Q: The target is a pentapeptide repeat-containing protein from Cyanophyceae: MKIDVQELLRQYAAGTRNFHRANLIGVDLRGVDLRAADLSGANLIGANLSTANLTDANLSRADLSRADLKRAHLNQTNLREANLNGADLSRANLARANLSAANLSRANLNEANLTGAQMPDGKFYQIPE

The starting antibody Fv, numbered sequentially along each chain, is: VH: EVQLQQSGAELVKPGASVKISCKASGYTFTDYFMNWVKQSRGKSLEWIGYINPYDGKTNYNQRFKGKATLTVDKSSSTAYIQLNSLTSEDSAVYYCARYADDPPGVMGYWGQGTSVTVSS VL: DIVMTQTTSSLSASLGDRVTISCRASQDVSILLNWYQQKPDGTVKLLLYYAKRLFSGVPSRFSGSGSGTDYSLTISNLEPEDIATYYCQQDYSEPGTFGGGTKLEIK

A: All structures and outcomes here are predicted rather than measured, and real binding may differ.

Q: Where does VH F33→H/N59→R land relative to the starting baseline?

A: Far below it in predicted binding. In CDR-H1, VH F33 rests against target R106 and N108, while VH N59 in CDR-H2 only grazes R106. The variant has no reliable docking position. A more polar ring may pack poorly, or the new arginine may repel R106, but the pairing leaves the cause open.

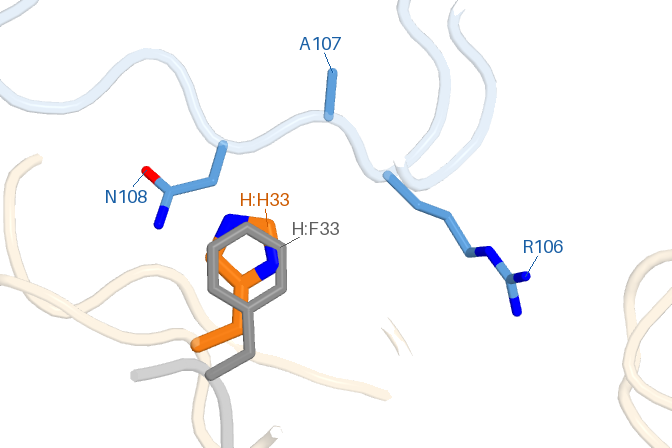
VH F33→H beside target R106, A107 and N108, with the old side chain gray, the new one orange and the target blue. The close-ups each come from a single predicted structure, whose polar contacts are dashed; the description keeps to bonds found in a majority of the models.

Q: Compared with the baseline, does VL R53→K improve binding?

A: Yes, predicted binding improves. In CDR-L2, the arginine lies against target G26 and hydrogen-bonds to its backbone. Lysine keeps the bond and the positive charge but drops the packing. Its slimmer tip may fit more easily, though the contacts alone don't explain the gain. VL K53 joins the baseline.

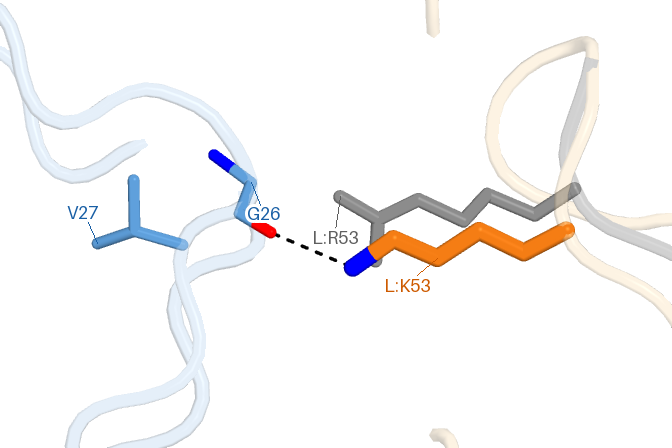
VL R53→K beside target G26 and V27.

Q: Does VH F33→A leave the target held more firmly?

A: No, far less firmly in the prediction. The baseline's phenylalanine lies against target N108, and with alanine no convincing complex forms. A methyl group probably cannot fill the space the ring leaves.

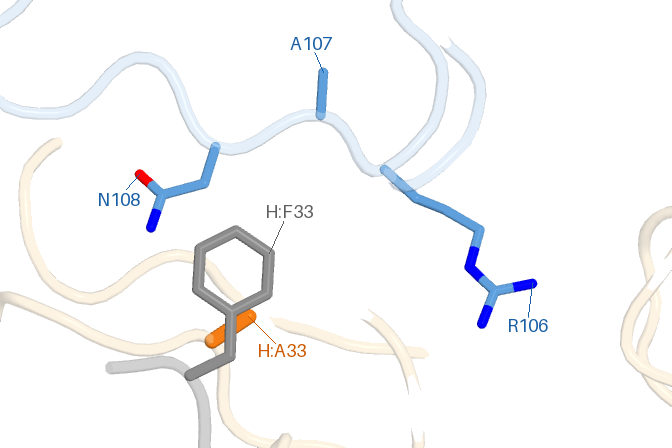
VH F33→A beside target R106, A107 and N108.

Q: After VH D102→M, how well does the antibody bind?

A: Probably about as well as before. This CDR-H3 aspartate sits near target D68, another negative charge. Methionine removes that pairing but only brushes target N48 and D68. The repulsion may cost little, or the replacement may offer little. The baseline keeps VH D102.

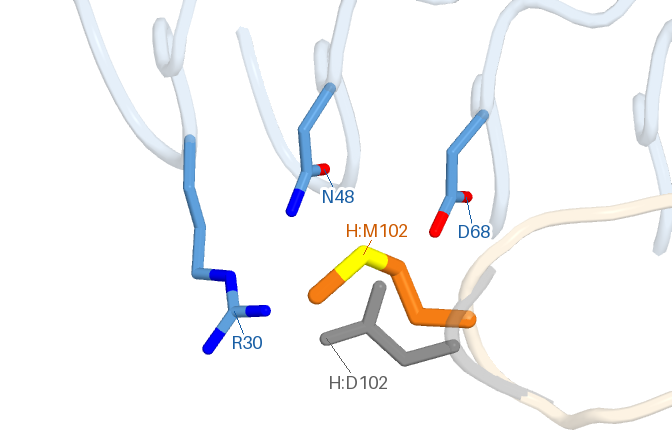
VH D102→M beside target R30, N48 and D68.

Q: Is it true that VH N52→G leaves binding unaffected?

A: No, binding is expected to drop sharply. VH N52 in CDR-H2 hydrogen-bonds to target N110, and the glycine variant has no dependable placement. Glycine offers no side chain for that bond and may also loosen the loop.

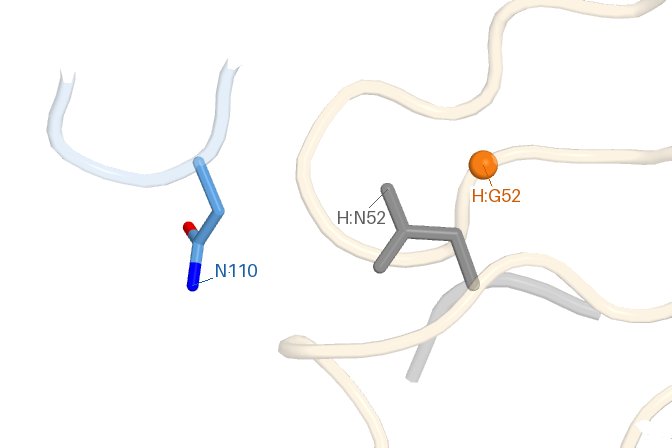
VH N52→G beside target N110.

Q: Does VH Y50→Q/VL S30→E hurt binding?

A: Yes, it hurts predicted binding badly. VH Y50 in CDR-H2 leans on target R106, while VL S30 in CDR-L1 skims target I25 and I45. The variant's position on the target is uncertain. Losing an aromatic face beside an arginine could be costly, but this round cannot separate the mutations.

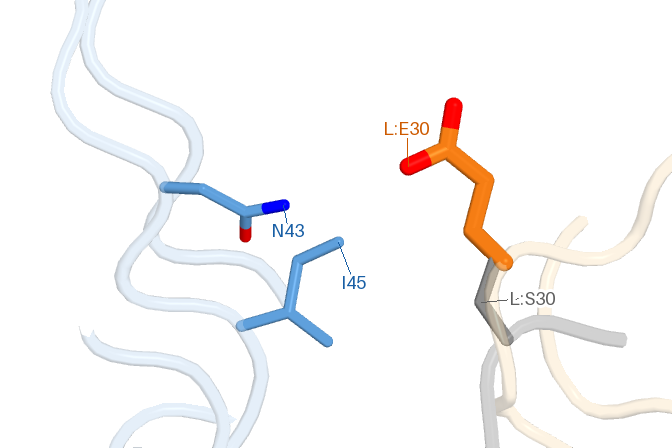
VL S30→E beside target N43 and I45.

Q: Where does VH Y50→A/VL Y50→V land against the baseline?

A: Far below it, by prediction, with no settled binding arrangement. VH Y50 contacts target R106, while VL Y50 in CDR-L2 covers target G46 and hydrogen-bonds to the backbone of R66. Neither replacement supplies a ring or a hydroxyl, so either could be responsible.

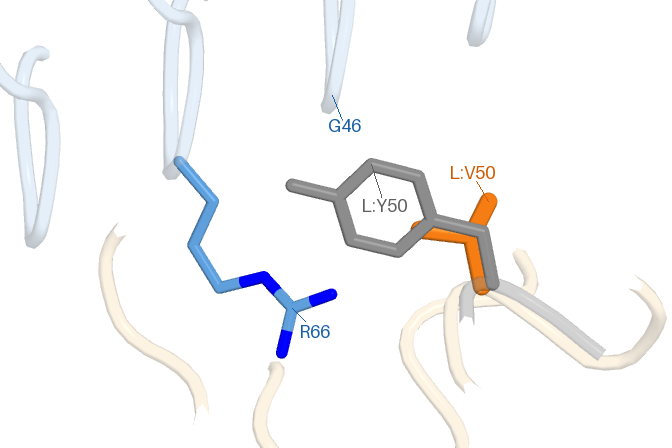
VL Y50→V beside target G46 and R66.

Q: Does binding improve with VH F33→K/VL I31→V?

A: No, predicted binding declines steeply, and the docking becomes unreliable. In the baseline, VH F33 meets target N108 and VL I31 meets target I25. Lysine trades a flat ring for a flexible, charged chain near target R106, and valine shortens a hydrophobic contact. The alanine result makes the lost ring a suspect, without clearing valine.

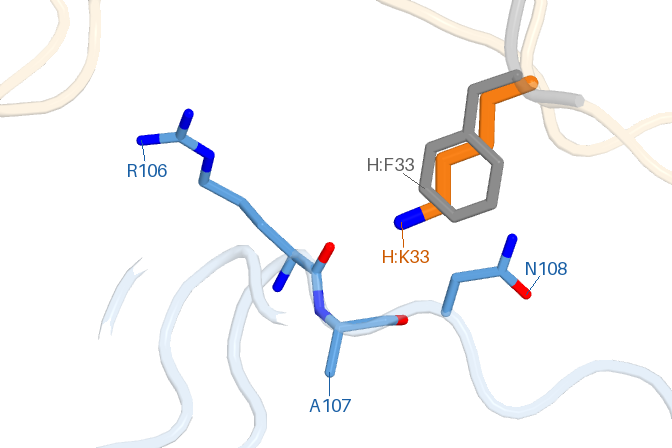
VH F33→K, laid onto the baseline's pose, beside target R106, A107 and N108.

Q: Is the target bound more firmly with VH N52→S/VL D91→Q?

A: No, much less firmly as modelled, with no trustworthy pose. Serine may be too short for the bond VH N52 makes to target N110. In CDR-L3, VL D91 forms salt bridges with target R66 and R106, which neutral glutamine cannot do. Both losses could matter.

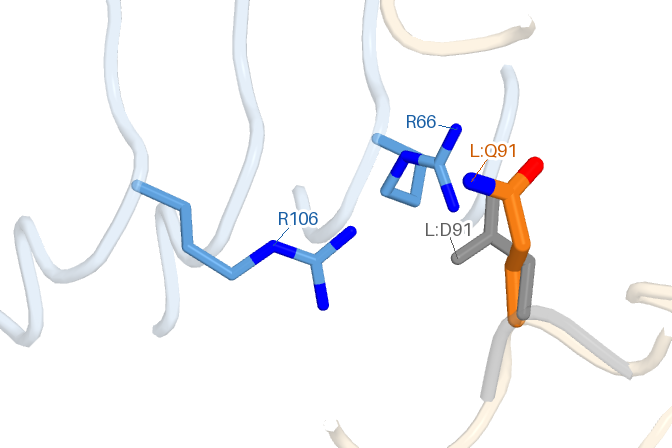
VL D91→Q, laid onto the baseline's pose, beside target R66 and R106.

Q: How well does it bind after VL F55→A/E94→R?

A: Probably far less well than before, and no clear complex emerges. VL F55 has no consistent target contact, and VL E94 only just reaches target R106, so those contacts explain little. Arginine might repel R106, or removing the phenylalanine might unsettle the antibody's own packing.

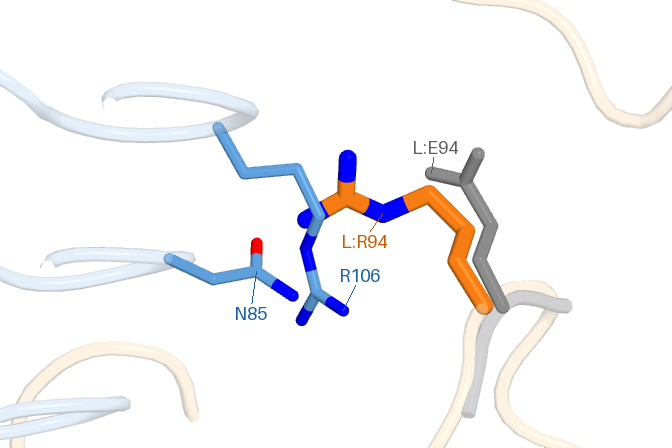
VL E94→R, laid onto the baseline's pose, beside target N85 and R106.

Q: Would VH Y32→P/VL S30→E leave binding unaffected?

A: No, predicted binding rises. VL E30 settles against target I45, which serine only skimmed, presumably using its longer carbon stem. Neither residue at VH 32 keeps contact with the target, but neighboring VH D31 gains a backbone hydrogen bond to target N108, perhaps because proline reshapes CDR-H1. VH D101 loses its salt bridge to target K70.

Neither mutation can take sole credit, and both enter the baseline. Since VL E30 is tolerated here, VH Y50→Q looks the likelier cause of the earlier loss.

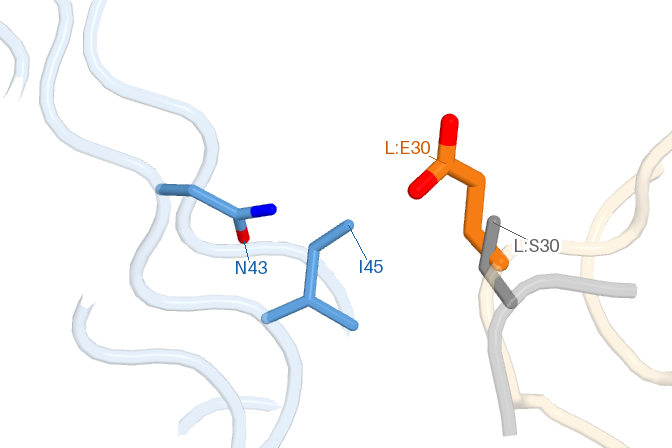
VL S30→E beside target N43 and I45.

Q: Does VH F33→Y hurt binding?

A: Yes, severely in the prediction. Tyrosine adds only a hydroxyl to the ring that lies on target N108, yet the variant cannot be placed with confidence. An aromatic ring is evidently not enough, and this spot may be unsuited to a polar tip.

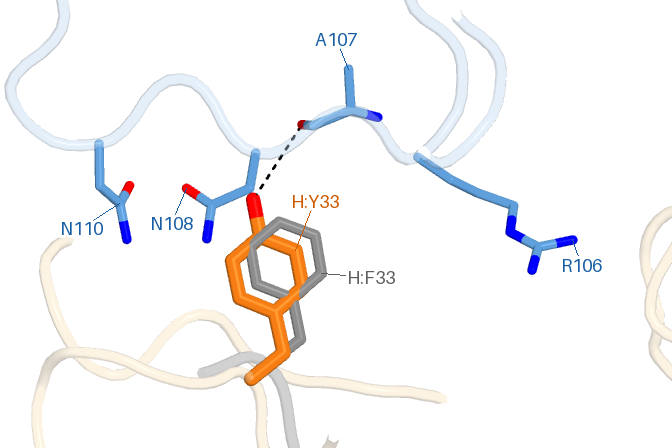
VH F33→Y beside target R106, A107, N108 and N110.

Q: Where does VH F33→W/Y50→F land relative to the baseline?

A: Below it in predicted binding, though it still docks. Tryptophan extends the contact from target N108 to R106 and A107, and VH F50 lies on R106 as tyrosine did. VL E94 gains packing and a salt bridge with R106. However, VL D91 loses its bridge to R106 and its packing on target R66, and VH D31 loses its bond to N108.

The pocket can apparently take a larger, mostly nonpolar ring alongside VH F50, but the pair seems to disturb the surrounding contacts.

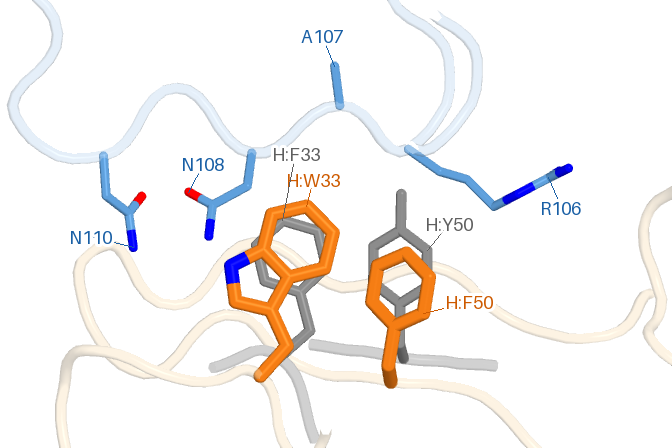
VH F33→W/Y50→F beside target R106, A107, N108 and N110.

Q: Does VL Y92→R improve on the baseline's binding?

A: Yes, predicted binding improves greatly. This CDR-L3 tyrosine hardly reaches target N85, whereas arginine forms a salt bridge with target D63 and a hydrogen bond to S65. Its length and charge appear well matched to that acidic, polar patch.

Elsewhere, VH Y99 gains a hydrogen bond to target R66, and VL E94 moves against target R106. VH D31's bond to target N108 and VL D91's packing on R66 disappear. VL R92 joins the baseline.

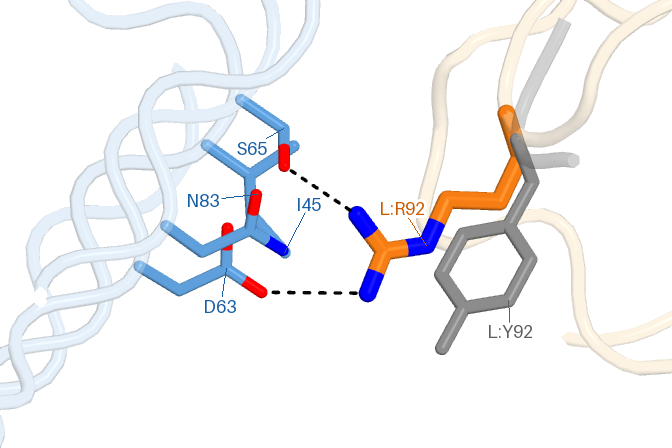
VL Y92→R beside target I45, D63, S65 and N83.

Q: Does VH Y99→F/VL D91→I hold the target more firmly?

A: No, far less firmly in the model. Without its hydroxyl, VH 99 in CDR-H3 loses the bond to target R66. VL I91 lies against R66 and bonds to it through the backbone, but the aspartate's salt bridges to R66 and R106 are gone, as is its backbone bond to R106. Packing seems a poor substitute for polar partners here, though each mutation's share is unknown.

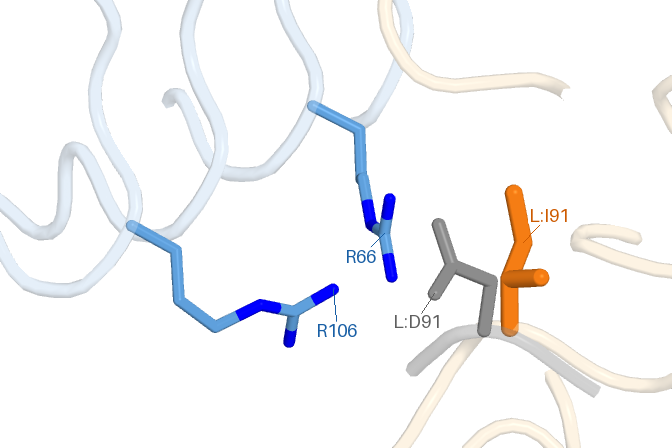
VL D91→I beside target R66 and R106.

Q: After VL R92→H, how well does it bind?

A: Probably far less well than before. Histidine makes no lasting target contact, so the links to target D63 and S65 vanish. VH Y99 also loses its bond to target R66, and VL D91's new packing and backbone bond there don't make up the difference. Shorter and mostly neutral, histidine apparently shares tyrosine's inability to engage D63. VL R92 stays.

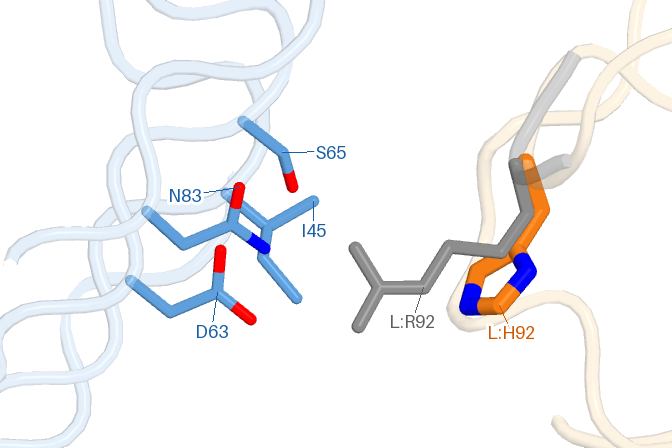
VL R92→H beside target I45, D63, S65 and N83.

Q: Which design is best overall?

A: The one carrying VH Y32→P and VL S30→E/R53→K/Y92→R, which has a confidently modelled interface and is predicted to bind far better than the start: VH: EVQLQQSGAELVKPGASVKISCKASGYTFTDPFMNWVKQSRGKSLEWIGYINPYDGKTNYNQRFKGKATLTVDKSSSTAYIQLNSLTSEDSAVYYCARYADDPPGVMGYWGQGTSVTVSS VL: DIVMTQTTSSLSASLGDRVTISCRASQDVEILLNWYQQKPDGTVKLLLYYAKKLFSGVPSRFSGSGSGTDYSLTISNLEPEDIATYYCQQDRSEPGTFGGGTKLEIK

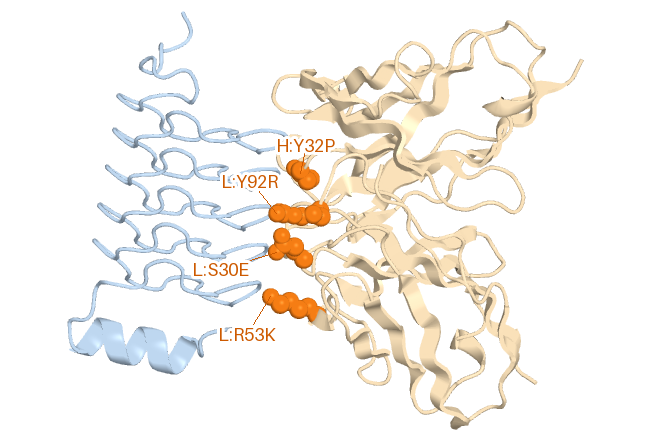
The final complex, with the target pale blue, the antibody pale orange and the side chains that differ from the start as orange spheres.

Q: What does this target want from a binder?

A: The predictions favor a long, positive side chain at VL 92, where arginine reaches target D63 and S65. Beside it, they favor aspartate at VL 91 for target R66 and R106, with VH Y99's hydroxyl also meeting R66, although those residues are only changed in pairs.

Along the target's N108 and N110 edge, single mutations support phenylalanine at VH 33 and asparagine at VH 52. Lysine is preferred to arginine at VL 53, against target G26. With less certainty, the predictions favor VH P32 together with VL E30, along with VL I31 on target I25, VL Y50 on target G46, and tyrosine at VH 50, although that last residue makes no steady contact in the final complex.

They argue against shrinking VH F33 or giving it a polar tip, removing the side chain at VH 52, stripping the polar partners from the target's arginines, and placing tyrosine or histidine at VL 92. Replacing VH D102 with methionine to relieve a like-charge pairing brings no predicted gain.